Student: How does a binder grip a mostly helical surface where hydrophobic side chains sit beside a charged glutamate? That is the problem this YraN family protein from Acetobacter poses for a nanobody.

Target: MQRTSHLASRSERGRIAWQSGVNAESVAEQALLSHGWTILLRRARTPAGEIDLVALKDGRLSFIEVKKRQTHTLAVQSISERQRIRIMNGAELLLASHPQWDYDSVAFDVIVVDASNTARRIRDVFWQS

Starting nanobody: QVQLQESGGGLVQAGGSLRLSCAASGSIFSFRSVGWYRQAPGKEREFVAAILITGPPYYADSVKGRFTISRDNAKNTVYLQMNSLKPEDTAVYYCAVFNVRSPSTAYWGQGTQVTVSS

The predicted pose of the binder on its target:
């Protein structure tokens, strides 16, 4: 069934494909850690939806959506109004359930991870209705 | 300038029920969430439940299925229905309002005592 030189070649390609299929959330998390962020929560579930990452740096508490794209050229433009409401509602529930968190401000960010596993953070400044 | 006042606390036997109320003086429209918290002697304040203006309620695991949070916008009031009470539910219960954008604008009530006897 198995185990020809073709399968060995496929094993090598599989390893390359595995690299390109590395979990985008793990890449985003490592990028945040390398830039001095503290990760407070991962894949936080709320009745309003799941928040991919919650991180803190220098008093800034960021609620982060991670997106995997072929390249960064499909810039994450505006998050749709429905998505923004969902993310904001989830963040409010997480803030309410973690009154011990010590922060000065809240941000809503997107991290885009491309096919080369390079992460880029995009800040979103439109979080108030 | 929101003032919150809790009421409905008291002494109740284990297995019993109480309904707490959190009445707001001032516009609660400035806040998207209202939460209930509790603090037992010698312990840190802990989350119990929260409700959004237009969203689903959220509960701590320790009270899920026994407590229900609800709101009456016409009365500017949030409720916590507590059923199947246990001695470990004994605490001072606080309500609070938060704004996700500005945490320094959180407002807390003064608390109401709930005591659950065996």
């Amino acid at each position: 069934m198995q185990r020809t030189s073709h399968l060995a070649s496929r094993s090598e390609r599989g390893r390359i494909a595995w690299q390109s299929g590395v979990n985008a959330e793990s890449v985003a998390e490592q990028a945040l850690l390398s830039h001095g962020w503290t990760i407070l929560l991962r894949r936080a579930r709320t009745p309003a939806g799941e928040i991919d990452l919650v991180a803190l740096k220098d008093g800034r508490l960021s609620f982060i959506e991670v997106k995997k794209r072929q390249t960064h050229t499909l810039a994450v433009q505006s998050i749709s109004e429905r998505q923004r409401i969902r993310i904001m509602n989830g963040a409010e529930l997480l803030l309410a359930s973690h009154p011990q968190w010590d922060y000065d401000s809240v941000a809503f960010d997107v991290i885009v991870v491309d096919a080369s596993n390079t992460a880029r953070r995009i800040r979103d400044v439109f979080w108030q209705s | 300038q929101v003032q919150l006042q809790e009421s409905g606390g008291g002494l109740v036997q284990a297995g019993g029920s109480l309904r707490l109320s959190c009445a707001a003086s001032g516009s609660i429209f400035s806040f998207r969430s209202v939460g209930w918290y509790r603090q037992a002697p010698g312990k840190e304040r802990e989350f119990v439940a929260a409700i959004l203006i237009t969203g689903p309620p959220y509960y701590a695991d320790s009270v899920k299925g026994r407590f229900t949070i609800s709101r009456d916008n016409a009365k500017n009031t949030v409720y916590l229905q507590m059923n199947s009470l246990k001695p470990e539910d004994t605490a001072v219960y606080y309500c609070a309002v938060f704004n996700v954008r500005s945490p320094s604008t959180a407002y807390w009530g003064q608390g109401t005592q709930v005591t659950v006897s065996s």

Tutor: Burying hydrophobic surface generally pays, while burying an unpartnered charge costs energy. Every structure and binding effect here comes from computation rather than experiment. Numbering is sequential along each chain, not by antibody convention, and mutations go into the template, the best nanobody so far.

Student: Does the Y58L variant retain less affinity than the template?

Tutor: Yes, it is predicted to retain far less. In CDR2, Y58 rests against target P47, L93 and S97. With leucine, no reliable binding pose emerges, perhaps because it cannot span that patch.

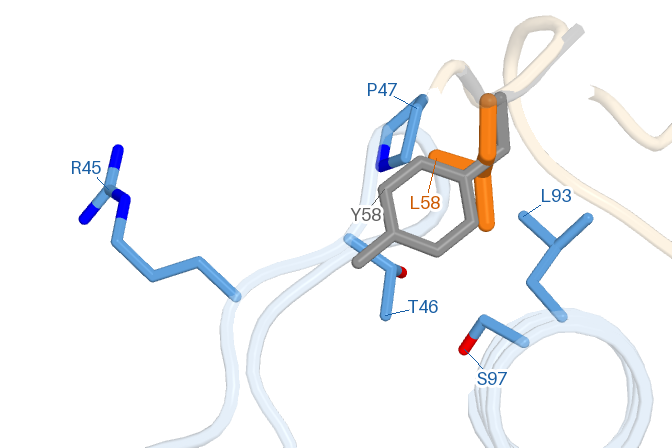
Y58L overlaid on the template's pose near target P47, L93 and S97, with the old side chain gray, the new orange and target residues blue. The close-ups each come from a single predicted structure, whose polar contacts are dashed; the description keeps to bonds found in a majority of the models.

Student: Do R32H and Y58V together bring about stronger binding?

Tutor: No, predicted binding weakens sharply, and the pose becomes uncertain. Besides shortening residue 58, the pair removes the CDR1 arginine that forms a salt bridge with target E92. Either change could be responsible.

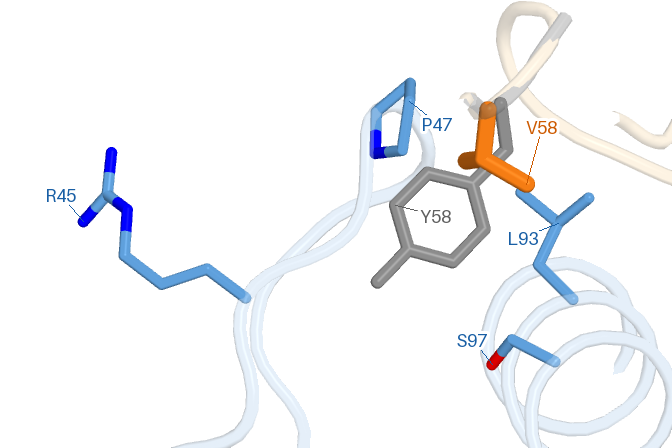
Y58V overlaid on the template's pose near target P47, L93 and S97.

Student: Would V100W outcompete the template?

Tutor: Yes, the prediction suggests it would, and it becomes the template. In CDR3, valine touches target E92 and L95. Tryptophan keeps both, reaches M88, V106, F108 and W127, and hydrogen-bonds to E92 and, through its backbone, Y103. Its broad ring and NH group seem to suit this hydrophobic patch with an acidic edge.

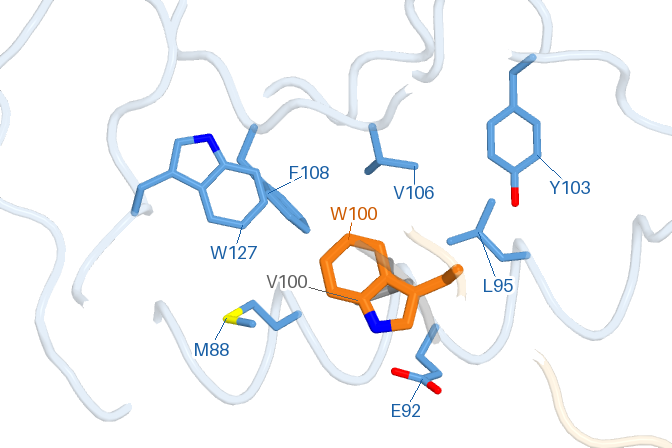
V100W among target M88, E92, L95, Y103, V106, F108 and W127.

Student: Does S33N with L52R retain less affinity?

Tutor: Yes, far less is expected. In the template, CDR1's S33 hydrogen-bonds to target E92, and CDR2's L52 lies against N89, E92 and L93. The variant has no dependable pose. Charge beside target L93 may be costly, but the mutations cannot be separated.

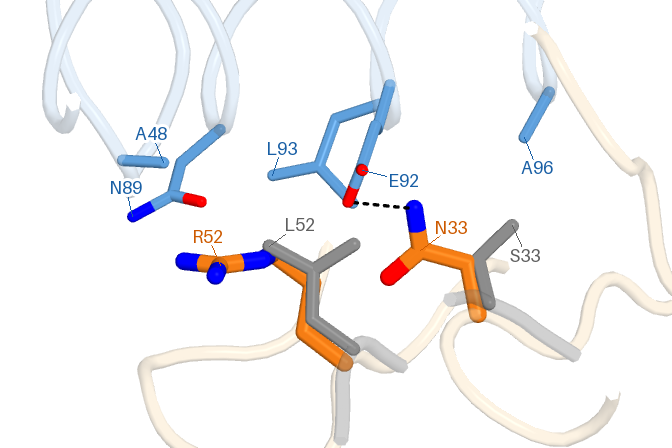
S33N and L52R near target N89, E92, L93 and A96.

Student: Does S33I with L52Y strengthen binding?

Tutor: No, modelled binding weakens. Isoleucine trades serine's hydrogen bond for packing against target E92, L93 and A96. Tyrosine hydrogen-bonds to the target's N89 backbone but loses leucine's contact with L93. New contacts need not mean a better fit.

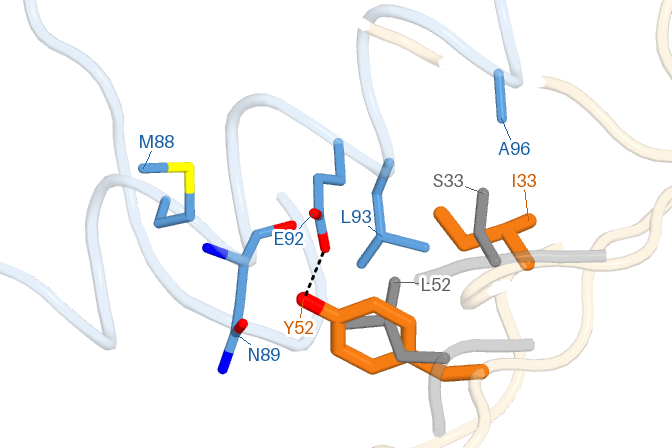
S33I and L52Y beside target N89, E92, L93 and A96.

Student: Would L52E outcompete the template?

Tutor: No, it is predicted to lose heavily, with no convincing pose. Leucine touches target E92 and L93, so glutamate probably meets both a like charge and a surface that cannot solvate it.

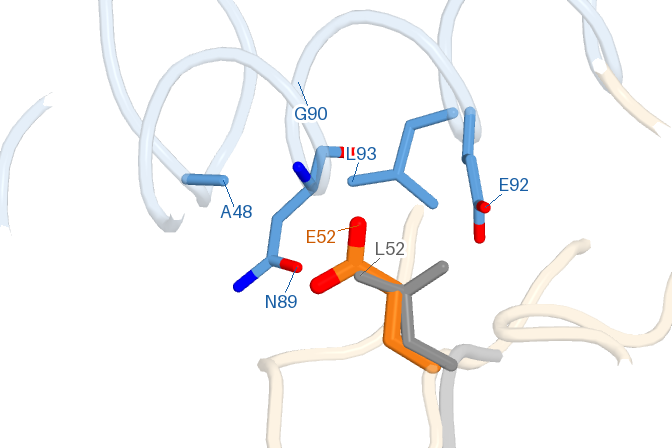
L52E near target N89, E92 and L93.

Student: Does S33Y retain less affinity?

Tutor: Yes, computed affinity falls. Tyrosine touches target E92 and A96 but lacks serine's hydrogen bond. Binder L52 also loses contact with E92, while binder P103 gains target D104, suggesting that the bulky ring shifts the fit.

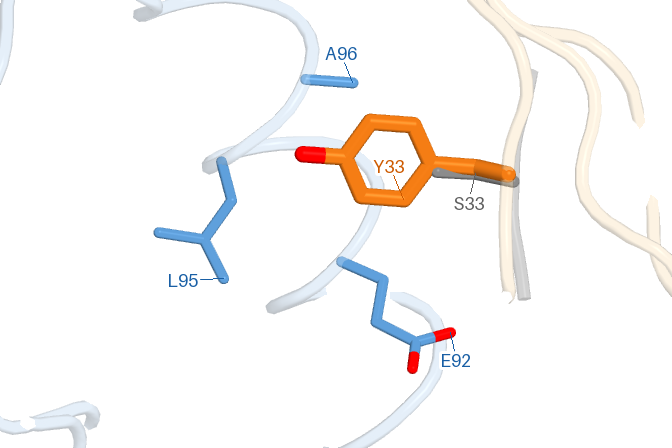
S33Y beside target E92, L95 and A96.

Student: Does S33V bring about stronger binding?

Tutor: Yes, stronger binding is predicted, and S33V joins V100W in the template. Valine gives up the hydrogen bond to target E92 and settles against A96. A compact hydrophobic contact apparently outweighs that bond, for which water also competes.

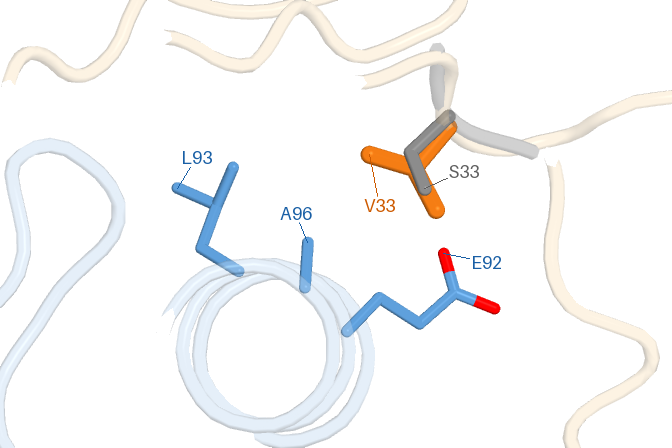
S33V beside target E92, L93 and A96.

Student: Would A50V outcompete this template?

Tutor: No, it is expected to lose. In CDR2, alanine just grazes target L93 and A96. Valine presses on A96, which gains a contact with binder F98 but loses one with binder F47. The added bulk may disturb neighboring packing.

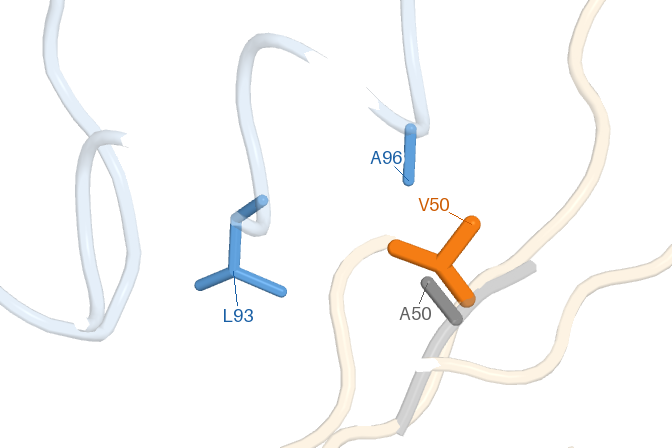
A50V near target L93 and A96.

Student: Does R32D with V33Y retain less affinity?

Tutor: Yes, predicted affinity drops steeply. R32 hydrogen-bonds to target N89 and pairs with E92, whereas aspartate puts a negative charge near that glutamate. Tyrosine extends valine's contact from target A96 to L95 as well. Repulsion and crowding may both contribute.

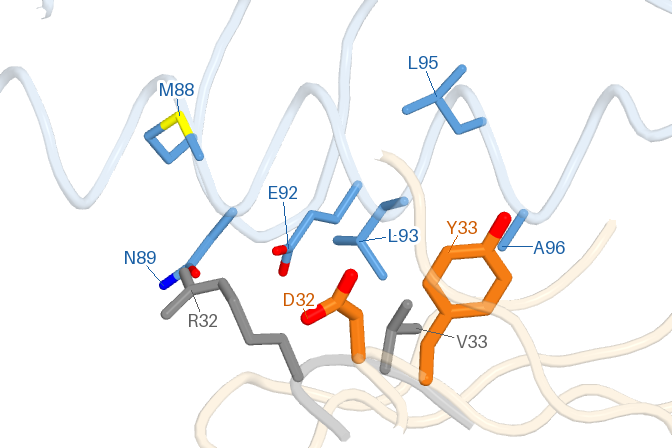
R32D and V33Y near target N89, E92, L95 and A96.

Student: Does R101N strengthen binding?

Tutor: No, computed binding roughly matches the template's, so R101 stays. This CDR3 arginine only brushes target D104, and asparagine makes no lasting contact, so the position seems peripheral.

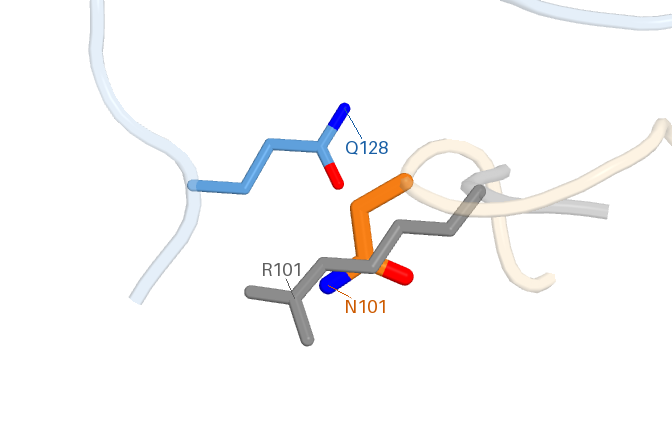
R101N with target Q128.

Student: Would R32G with V33F outcompete the template?

Tutor: No, it is predicted to lose by a wide margin, and cannot be placed reliably. Glycine has no side chain to engage target N89 and E92, and phenylalanine may be too large where valine meets A96. Their shares are unknown.

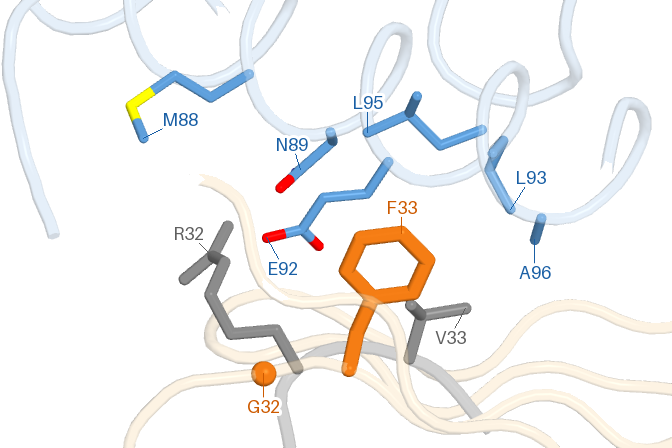
R32G and V33F near target N89, E92 and A96.

Student: Does R32N retain less affinity?

Tutor: No, it is expected to retain about the same, and the template keeps R32. Asparagine loses the salt bridge but hydrogen-bonds to target N89 and E92, so a neutral polar partner appears sufficient.

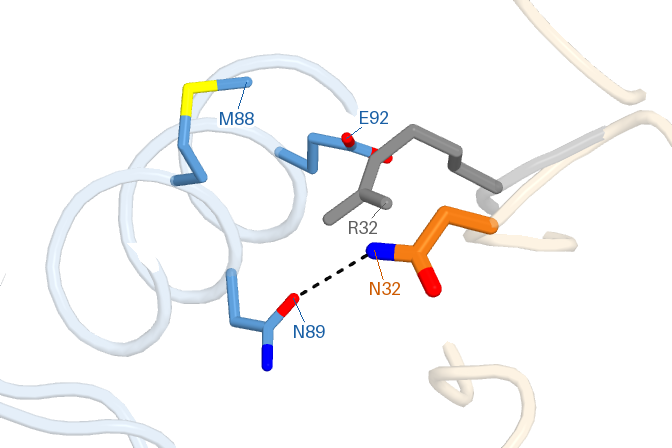
R32N beside target M88, N89 and E92.

Student: Do P56I and Y58M bring about stronger binding?

Tutor: Yes, modelled binding strengthens, and both CDR2 mutations enter the template. Residue 56 still touches target P47, and residue 58 still meets P47, L93 and S97, so the contacts do not explain the gain. Flexible methionine may reach where leucine and valine cannot, but neither mutation can be credited alone.

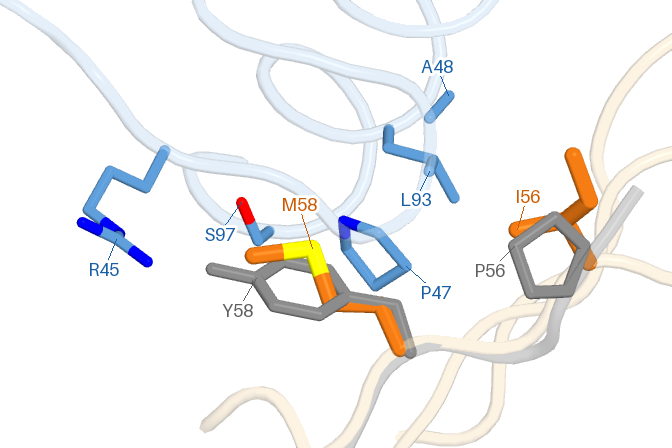
P56I and Y58M beside target P47, L93 and S97.

Student: Would L52I outcompete the template?

Tutor: Plausibly not; they are predicted to be evenly matched, so L52 stays. Both isomers lie against target N89 and L93. Binder I56 gains target A48 while binder V33 loses A96, changes that may offset each other.

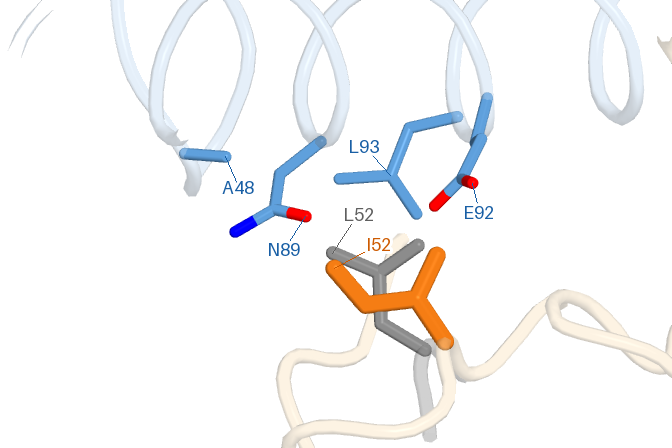
L52I near target A48, N89 and L93.

Student: Which design is best overall?

Tutor: The one carrying S33V, P56I, Y58M and V100W. It is predicted to bind far better than the starting nanobody, with a confidently modelled interface.

Final nanobody: QVQLQESGGGLVQAGGSLRLSCAASGSIFSFRVVGWYRQAPGKEREFVAAILITGIPMYADSVKGRFTISRDNAKNTVYLQMNSLKPEDTAVYYCAVFNWRSPSTAYWGQGTQVTVSS

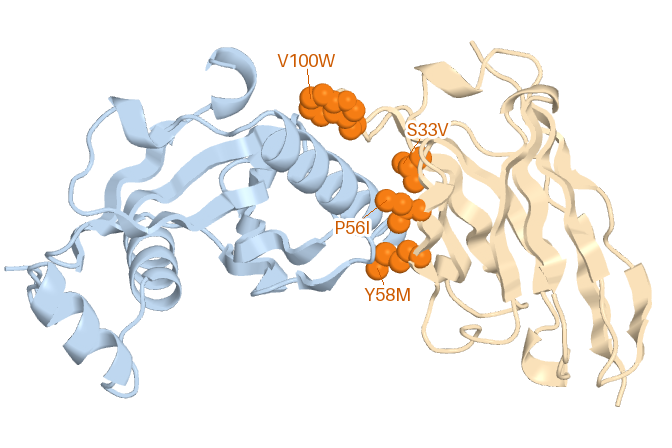
The final complex, with the target pale blue, the binder pale orange and side chains that differ from the start as orange spheres.

Student: What does this target want from a binder?

Tutor: The predictions favor hydrophobic side chains sized to each spot. Binder position 100 suits a large aromatic, tryptophan, against target M88, E92, L95, V106 and F108. Position 33 suits compact valine against A96, and 52 takes leucine or isoleucine against N89 and L93. Isoleucine at 56 and methionine at 58 together cover target P47, L93 and S97. At 32, a hydrogen-bond donor, arginine or asparagine, partners target N89 and E92.

Around these, framework Y37 meets target A96 and P99, framework F47 meets A96 and S97, and CDR3's P103 meets Y103, though no variant probes those binder positions.

The predictions disfavor aromatic bulk at 33, enlarging alanine to valine at 50, and glutamate at 52. Short branched side chains at 58 also look poor, as do arginine at 52 and aspartate or glycine at 32, although among these only leucine at 58 is examined alone.